# A Nanobody on a Helical Face of an Antitoxin Domain

The target is the toxin-binding domain of an antitoxin of the Xre/MbcA/ParS type, from Enterobacteriaceae. The binder is a nanobody, a single antibody domain that meets its target through three loops, CDR1, CDR2 and CDR3, and sometimes through framework residues beside them.

Target sequence: MIQTIRDSVLSKEEGEKIIRFLRVMSAAVEYFGNKAKAKEWLDKPSRALSYKKPIELISSESGAQTVLNLIGRMSYGVYS

Starting nanobody sequence: EVQLVESGGGLVQAGGSLRLSCVASGIPVRTRILAWYRQPPGNERDWVATIHLDEIYYADSVKGRFTVSRDNAKNTLYLQMNSLEPEDTATYYCWDDPTQIWGQGTLVTVSS

Structure prediction before any mutation:
């Protein structure tokens, strides 16, 4: 019982982290047009994120939203 | 309109195998974040697996036993379940992240 409940909670948290990561990845792929560039961007320190890597922030809902907002600002600011 | 229709559930003995299908319409399975969830009787939905592009992620409880695949021509997502145990008994749901749409589910019952 307790071990089954722990396994269910861990699976739920694991799934939430994966889905948050994929939401950010999907948005980044759309912006960069390329999965490789999107992955590279996620793993590099970003001045806009106080030199944290985007991938470090997406372990939480608020961090993931911060990264999604940044991608939105990059898309908005790419007017030519 | 987005629709997800699961099928392939049924009664199977422990140690057996079953393949579930999720036929999608209104979305392309190739590019979407799609997931399998399951809801055991009397419990909350648990995450099973997620696929996006060429990346597939599994819950630890099913890793090595379950395999996700898709057929882009049929716009269908599959869940191959092997080495089934009574704890795998649940209604299995297909889910699309952007739309938050669920299928109606397909029941899998694993008897000992």
């Amino acid at each position: 019982m307790i071990q089954t409940i722990r396994d269910s909670v861990l699976s739920k948290e694991e799934g939430e982290k994966i889905i948050r990561f994929l939401r950010v990845m999907s948005a980044a792929v759309e912006y960069f047009g390329n999965k490789a560039k999107a992955k590279e961007w996620l793993d590099k320190p970003s001045r806009a994120l106080s030199y944290k890597k985007p991938i470090e922030l997406i372990s939480s809902e608020s961090g993931a939203q911060t990264v999604l907002n940044l991608i939105g600002r990059m898309s908005y600011g790419v007017y030519s | 309109e987005v629709q997800l229709v699961e099928s392939g559930g049924g009664l199977v003995q422990a140690g057996g195998s079953l393949r579930l299908s999720c036929v999608a319409s209104g979305i392309p399975v190739r590019t979407r974040i799609l997931a399998w969830y399951r809801q055991p009787p009397g419990n909350e939905r648990d995450w099973v697996a997620t696929i996006h592009l060429d990346e597939i992620y599994y819950a630890d409880s099913v890793k090595g036993r379950f395999t996700v695949s898709r057929d882009n021509a049929k716009n269908t997502l599959y869940l191959q379940m092997n080495s089934l145990e009574p704890e795998d008994t649940a209604t299995y749901y297909c889910w699309d992240d952007p739309t938050q749409i669920w299928g109606q589910g397909t029941l899998v019952t694993v008897s000992s």

Residues are counted straight along each chain, not by an antibody numbering scheme. The structures are computed models, and every change in binding described here is a prediction, not a measurement.

## The site and the starting contacts

The nanobody sits on a helical face of the target. The middle of this face is greasy, with I18, I19 and L22 at its heart and M25 and V29 further along. Charged residues surround it: K12 and E14 on one side, R23 near the middle, K35 and K39 on the other.

The starting nanobody matches this pattern. In CDR1, I33 lies against target L22 and R23. In CDR2, T50 and Y57 both touch I18 and L22, H52 covers L22 and S26, and D54 and E55 form salt bridges with the lysines, D54 with K35 and E55 with both K35 and K39. In CDR3, W95 rests on I19, while D97 contacts R23 and pairs with its charge. The framework helps too: E44 forms a salt bridge with K12, D46 hydrogen-bonds to S8, and W47 covers E14, G15 and I18 while its backbone hydrogen-bonds to S11. One feature looks unfavorable: binder D60 lies close to target E14, and both are negative.

Each trial makes one replacement in the parent sequence, the best design so far.

## CDR2 tyrosines and the CDR1 isoleucine

Trial 1 is the replacement Y58L. Computed binding stays about level, and the parent sequence is kept. Y58 is at the end of CDR2, where it makes only slight contact with target E14. The leucine makes an equally slight contact, with L10 instead. A side chain that does so little in the model probably has little to lose, which would explain the flat result.

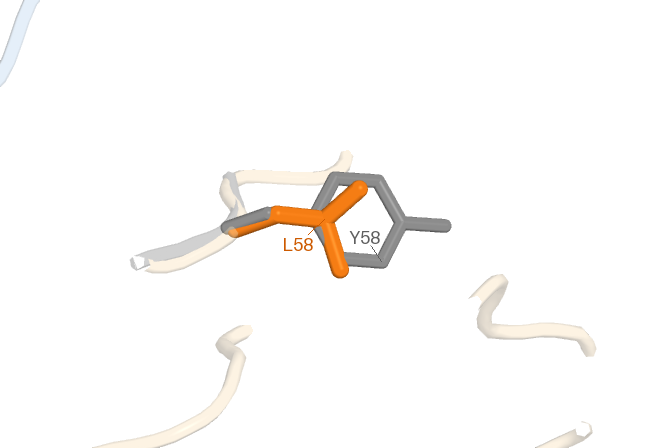
Close-up of Y58L, with the old side chain in gray and the new one in orange; no target residue, which would be blue, is close enough to be drawn. Here and below, any dashes link polar atoms that lie close in one sampled model; the text counts only contacts that most of the models share.

Trial 2 turns to CDR1 with the replacement I33P. Computed binding goes down, so the parent sequence is unchanged. I33 lies against target L22 and R23, offering a greasy surface to the leucine. With proline there, the model no longer places the nanobody reliably, so no new contacts can be read. Proline is smaller and restricts the backbone, and either property may disturb the loop.

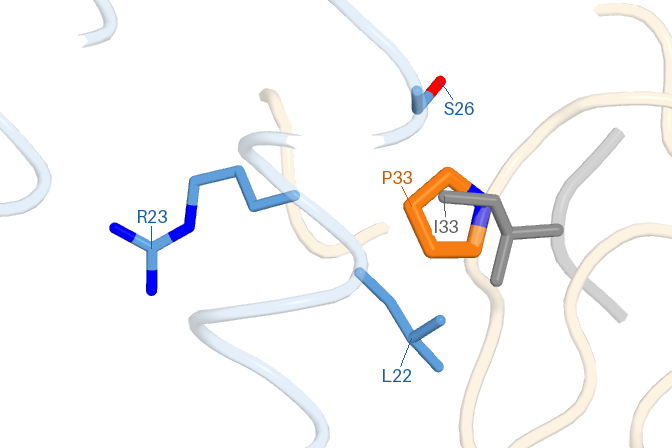
Close-up of I33P beside target residues L22, R23 and S26.

Trial 3 is the replacement Y57Q, in CDR2. Predicted binding falls, and the parent sequence stands. Y57 covers target I18 and L22, two of the central greasy residues. Glutamine leaves the model without a dependable arrangement of the two chains. A likely reason is that a polar, non-aromatic side chain is a poor substitute for a tyrosine ring against isoleucine and leucine.

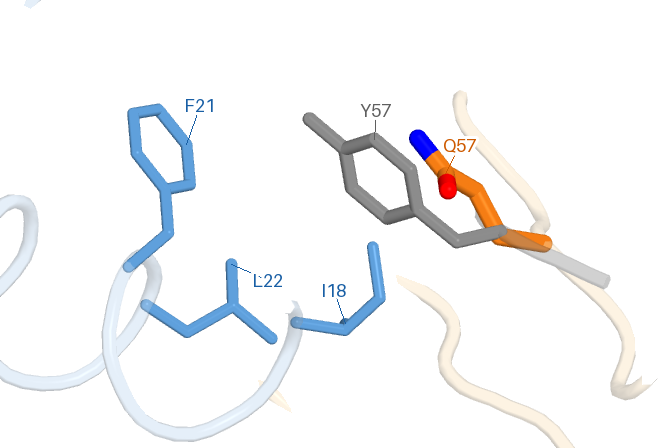
Close-up of Y57Q beside target residues I18, F21 and L22.

Trial 4 returns to the neighboring position with Y58R. Computed binding is again about the same, and the parent sequence is retained. This time, though, the contacts change a good deal. R58 forms a salt bridge with target D7, and its backbone hydrogen-bonds with the backbones of S8 and L10. The whole nanobody shifts: D46 now pairs with K12, W47 reaches L10, and the backbone of D54 bonds with that of R6. In exchange, E44 loses its salt bridge with K12, and W47 leaves E14 and I18. The gains and losses seem to cancel, so a new salt bridge is no guarantee of stronger predicted binding.

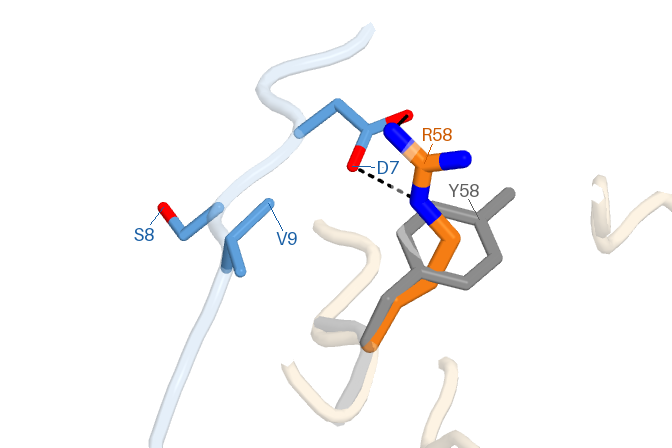
Close-up of Y58R beside target residues D7, S8 and V9.

Trial 5 is the replacement Y57L. Computed binding goes down, and the parent sequence remains. The comparison with Y57Q is useful, because leucine is greasy where glutamine is polar. Even so, the contacts of Y57 with I18 and L22 are not replaced by any that can be trusted, since the modelled complex is uncertain. Greasiness alone therefore seems insufficient at this position, and the aromatic ring itself may matter.

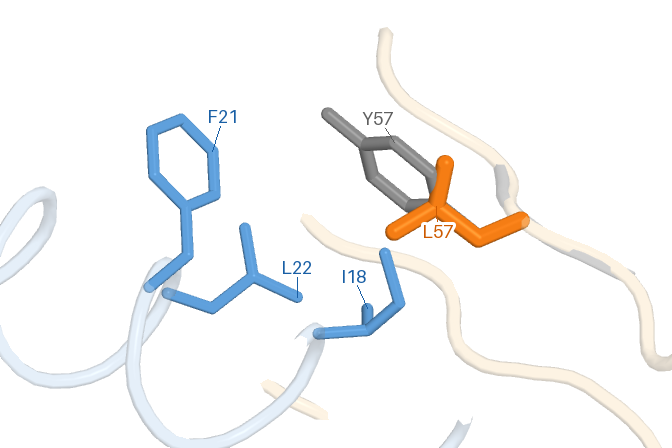
Close-up of Y57L beside target residues I18, F21 and L22.

## CDR3 beside R23, and the lysine end

Trial 6 moves to CDR3 with D97L. Predicted binding drops, and the parent sequence is kept. D97 lies against target R23 and forms a salt bridge with it. Leucine has no charge to offer the arginine, which may be why the model loses its confident placement of the nanobody.

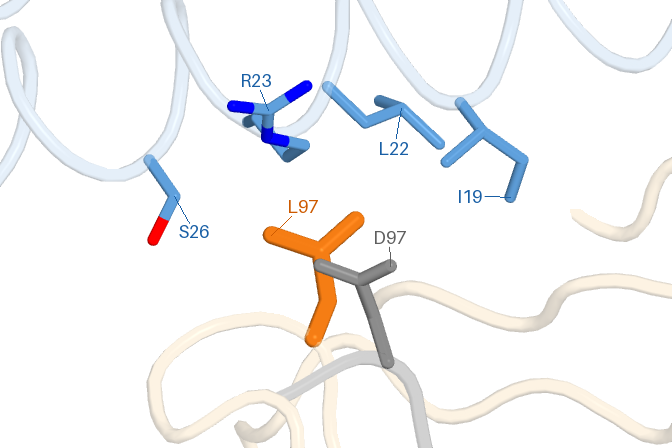
Close-up of D97L beside target residues I19, L22, R23 and S26.

Trial 7 tries a different residue at the same place, D97S. Computed binding holds about steady, and the parent sequence does not change. Serine also gives up the salt bridge with R23, leaving only light contact with I19 and R23. The salt bridge between binder D54 and target K35 disappears as well. Losing two salt bridges without a predicted penalty is surprising, and the contacts do not account for it. The result does suggest that the charge at position 97 is less essential than it looks, and that a small polar residue is tolerated in this parent sequence.

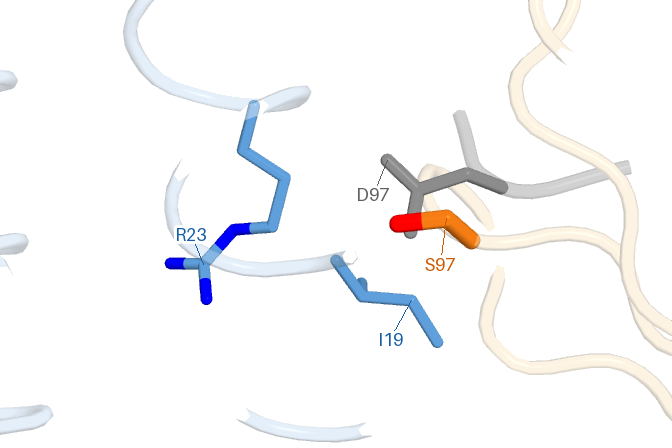
Close-up of D97S beside target residues I19 and R23.

Trial 8 is E55T, at the lysine end of CDR2. Computed binding is essentially unmoved, so the parent sequence stays. E55 forms salt bridges with target K35 and K39. Threonine, shorter and uncharged, keeps one link, a hydrogen bond to K35. That remaining polar contact may help to offset the lost charge pairing, with D54 still beside it to pair with K35.

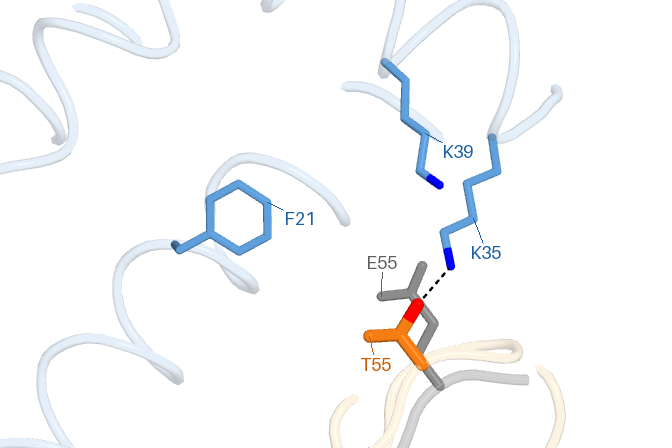
Close-up of E55T beside target residues F21, K35 and K39.

## The greasy middle: H52 and I33

Trial 9 is the replacement H52D. Computed binding goes down, and the parent sequence is unaltered. H52 sits in CDR2 against target L22 and S26. With aspartate, the model finds no arrangement it can support with confidence. Aspartate is smaller than histidine, lacks its aromatic ring and carries a negative charge, all of which plausibly make it a worse partner for a leucine.

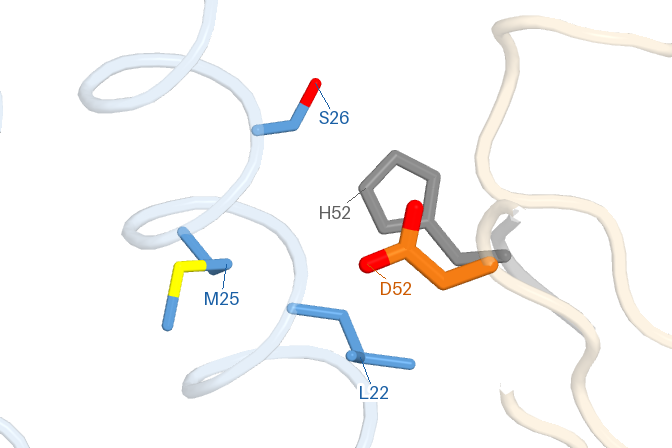
Close-up of H52D beside target residues L22, M25 and S26.

Trial 10 goes back to CDR1 with I33S. Predicted binding falls, and the parent sequence survives. I33 gives target L22 a greasy partner and also touches R23. Serine is small and polar, so it probably cannot supply that surface, and the predicted complex again becomes unreliable.

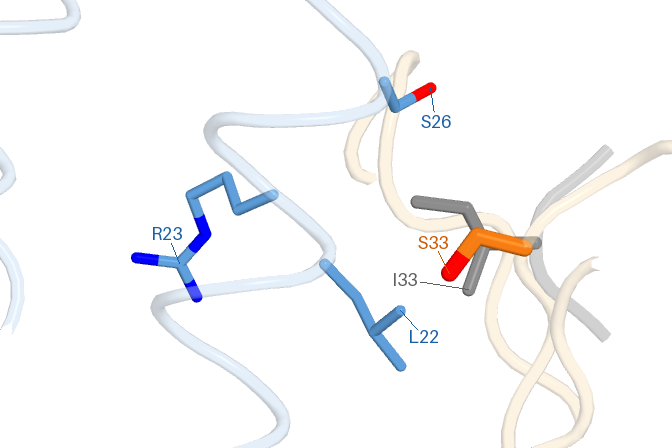
Close-up of I33S beside target residues L22, R23 and S26.

Trial 11 tests the opposite change in size at that position, I33F. Computed binding goes down here too, and the parent sequence holds. Phenylalanine is as greasy as the position seems to require, yet the model loses confidence in the complex just as it does with proline and serine. The likeliest reading is that size or shape counts as well as greasiness, and that a bulky ring does not fit well where isoleucine does.

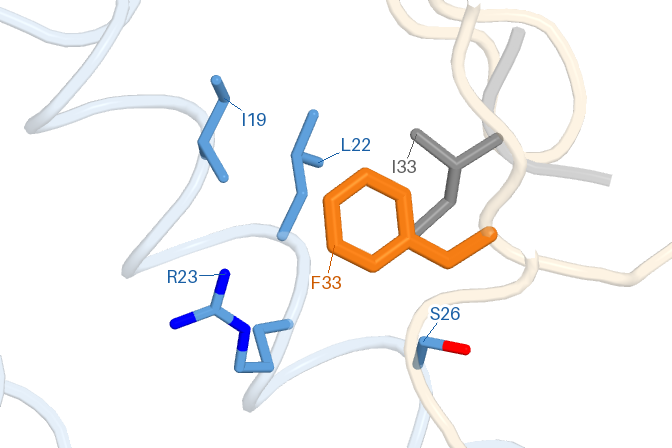
Close-up of I33F beside target residues I19, L22, R23 and S26.

## Position 50, facing the isoleucines

Trial 12 is the replacement T50A, in CDR2. Computed binding goes up by a large margin, and T50A is carried forward into the parent sequence. T50 lies against target I18 and L22. Alanine is smaller and only grazes I18, I19 and L22, while elsewhere the backbone of D60 gains a hydrogen bond to E14. Fewer contacts at the replaced residue would not by themselves predict so large a gain. One possible reason is that alanine removes a polar hydroxyl from a greasy patch, but the contacts alone do not settle it.

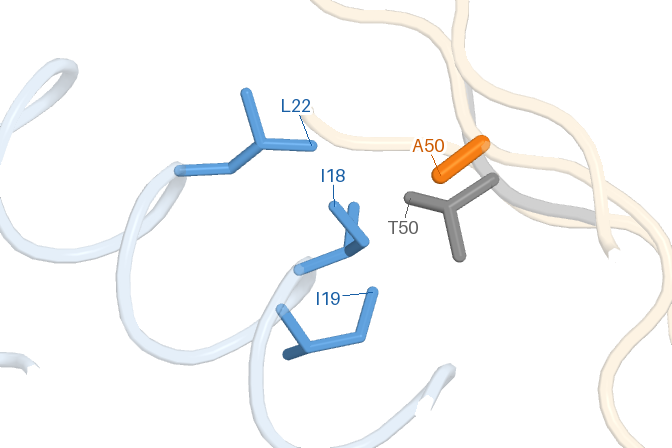
Close-up of T50A beside target residues I18, I19 and L22.

Trial 13, made in the parent sequence that now carries A50, is E55K. Predicted binding falls sharply, and the parent sequence is not changed. In place of a glutamate that pairs with K35 and K39, the nanobody now presents a lysine to two lysines. Like charges repel, which fits both the large drop and the loss of a reliable modelled complex. Beside E55T, the contrast is instructive: removing the negative charge is tolerated, whereas reversing it is not, though the two replacements are tested in different parents.

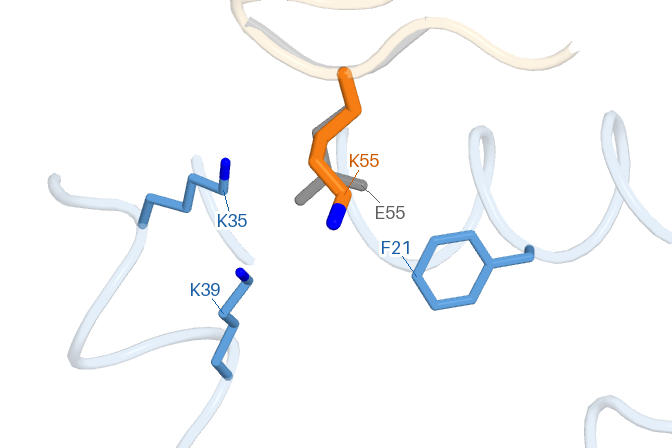
Close-up of E55K beside target residues F21, K35 and K39.

Trial 14 is A50I. Computed binding goes up again, and I50 joins the parent sequence. Where alanine only grazes the surface, isoleucine lies firmly against target I18 and I19. Nearby, D46 gains a hydrogen bond to S11, and the side chain of W47 gains one to the backbone of S11, while the bond from the D60 backbone to E14 is lost. The simplest reason for the gain is that a larger greasy side chain fills space against two isoleucines that alanine leaves partly uncovered.

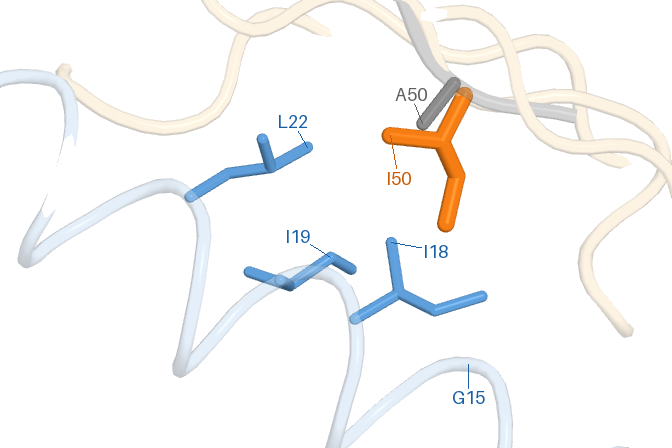
Close-up of A50I beside target residues G15, I18, I19 and L22.

## CDR3 and CDR2 around I50

Trial 15 is D97T, made alongside I50. Computed binding goes down by a large margin, and the parent sequence stays put. The contact and salt bridge between D97 and target R23 have no trustworthy replacement in the model. Threonine lacks the charge, but so does serine, which is tolerated at this position in the earlier parent. The extra bulk of threonine, or the changed parent, may make the difference; the contacts cannot say which.

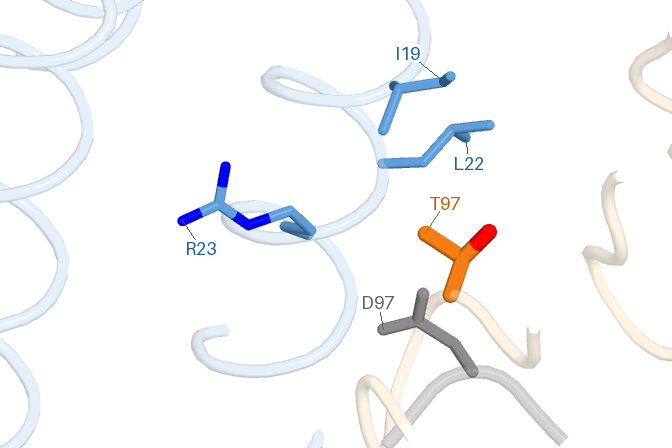
Close-up of D97T beside target residues I19, L22 and R23.

Trial 16 is the replacement I50L. Predicted binding falls steeply, and I50 remains. Leucine and isoleucine have the same atoms and similar greasiness, differing mainly in where the side chain branches. Yet the contacts with I18 and I19 are no longer predicted with any confidence. Shape is the natural suspect, since size and polarity hardly change.

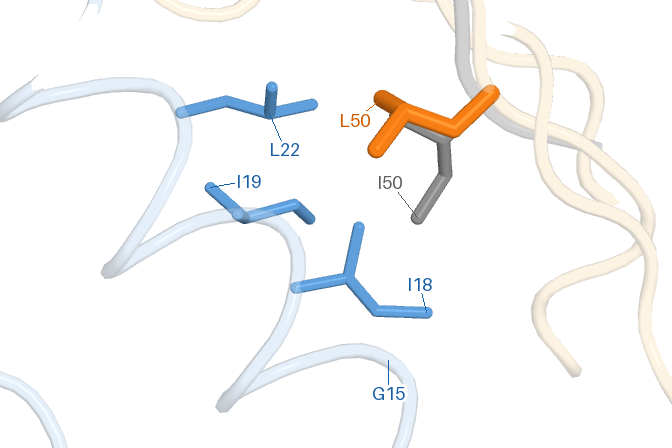
Close-up of I50L beside target residues G15, I18, I19 and L22.

Trial 17 is Y57M. Computed binding drops heavily, and the parent sequence keeps its tyrosine. Methionine is long, flexible and greasy, but it is not aromatic, and the model cannot settle on a complex in which it replaces Y57 against I18 and L22. Glutamine, leucine and methionine all fall short here, which strengthens the inference that the ring is what this position needs.

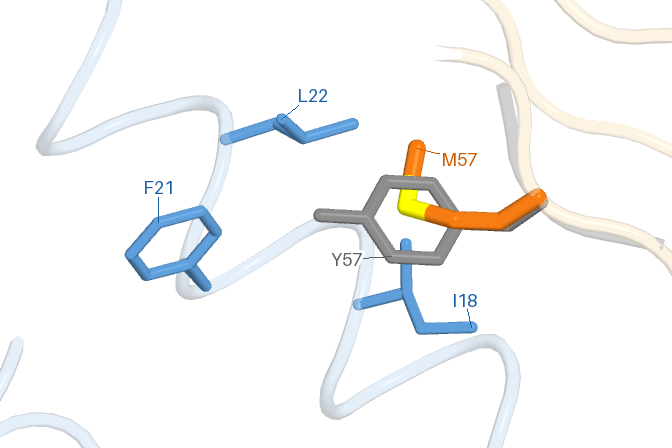
Close-up of Y57M beside target residues I18, F21 and L22.

Trial 18 is D97N. Computed binding goes up, and N97 enters the parent sequence. Asparagine is almost the same size as aspartate and stays polar, but it has no charge. The salt bridge with target R23 is gone, and only light contact with I19 and R23 remains. The contacts do not explain why this should be an improvement. At most, they suggest that keeping the size and polarity of the side chain matters more here than keeping its charge.

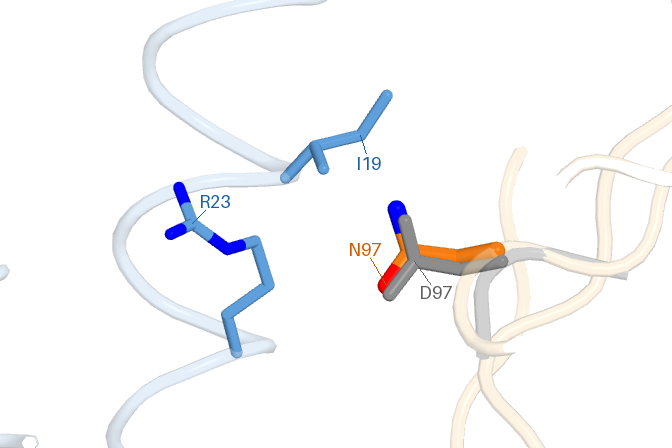
Close-up of D97N beside target residues I19 and R23.

## The finished interface

The best design overall carries two replacements relative to the starting nanobody, T50I and D97N, and its computed binding is far better than that of the start.

Final nanobody sequence: EVQLVESGGGLVQAGGSLRLSCVASGIPVRTRILAWYRQPPGNERDWVAIIHLDEIYYADSVKGRFTVSRDNAKNTLYLQMNSLEPEDTATYYCWDNPTQIWGQGTLVTVSS

Its interface is predicted with moderate confidence. I50 covers target I18 and I19, Y57 covers I18 and L22, and H52 reaches L22, M25 and S26. I33 still lies on L22 and R23 and now touches S26, while W95 stays on I19. W47 covers E14, G15 and I18 and hydrogen-bonds to S11. At the edges, E44 pairs with K12, and D54 and E55 both pair with K35. D60 still sits close to E14, a like-charge contact that no trial addresses.

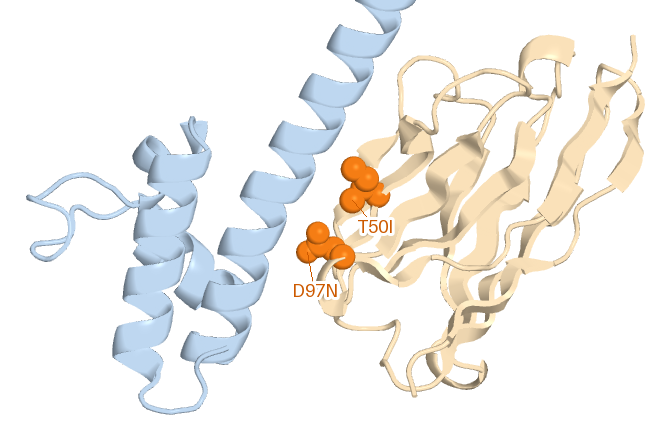
The whole final complex, with the target in pale blue, the nanobody in pale orange and the side chains that differ from the start shown as orange spheres.

## What this target wants from a binder

The predictions favor a greasy, closely shaped center with negative charge toward the lysines. Position 50 faces I18 and I19, and the favored side chain is isoleucine. Alanine is predicted to be better than threonine, and isoleucine better than alanine, but leucine is strongly disfavored, so greasiness must come with the right shape.

Position 57 calls for tyrosine against I18 and L22; neither polar nor greasy non-aromatic replacements serve. Position 33 favors isoleucine against L22, with proline, serine and phenylalanine all predicted to be worse. At position 52, histidine is preferred to aspartate, the only alternative tried.

Toward K35 and K39, position 55 should be negative or at least neutral and polar. A positive charge there is the thing to avoid. Position 97, near R23, is subtler: asparagine is favored over aspartate, serine is about equal to aspartate in the starting sequence, and leucine and threonine are disfavored. Some of these comparisons come from different parents, so they support a preference for a small polar residue only loosely. Position 58 appears permissive, since leucine and arginine both leave computed binding about where it was.

The broader lesson is that counting contacts is not enough. In these predictions a new salt bridge can bring no gain, and a lost one can accompany an improvement. Matching the shape and character of the greasy center, while keeping positive charge away from the lysines, is the more dependable guide.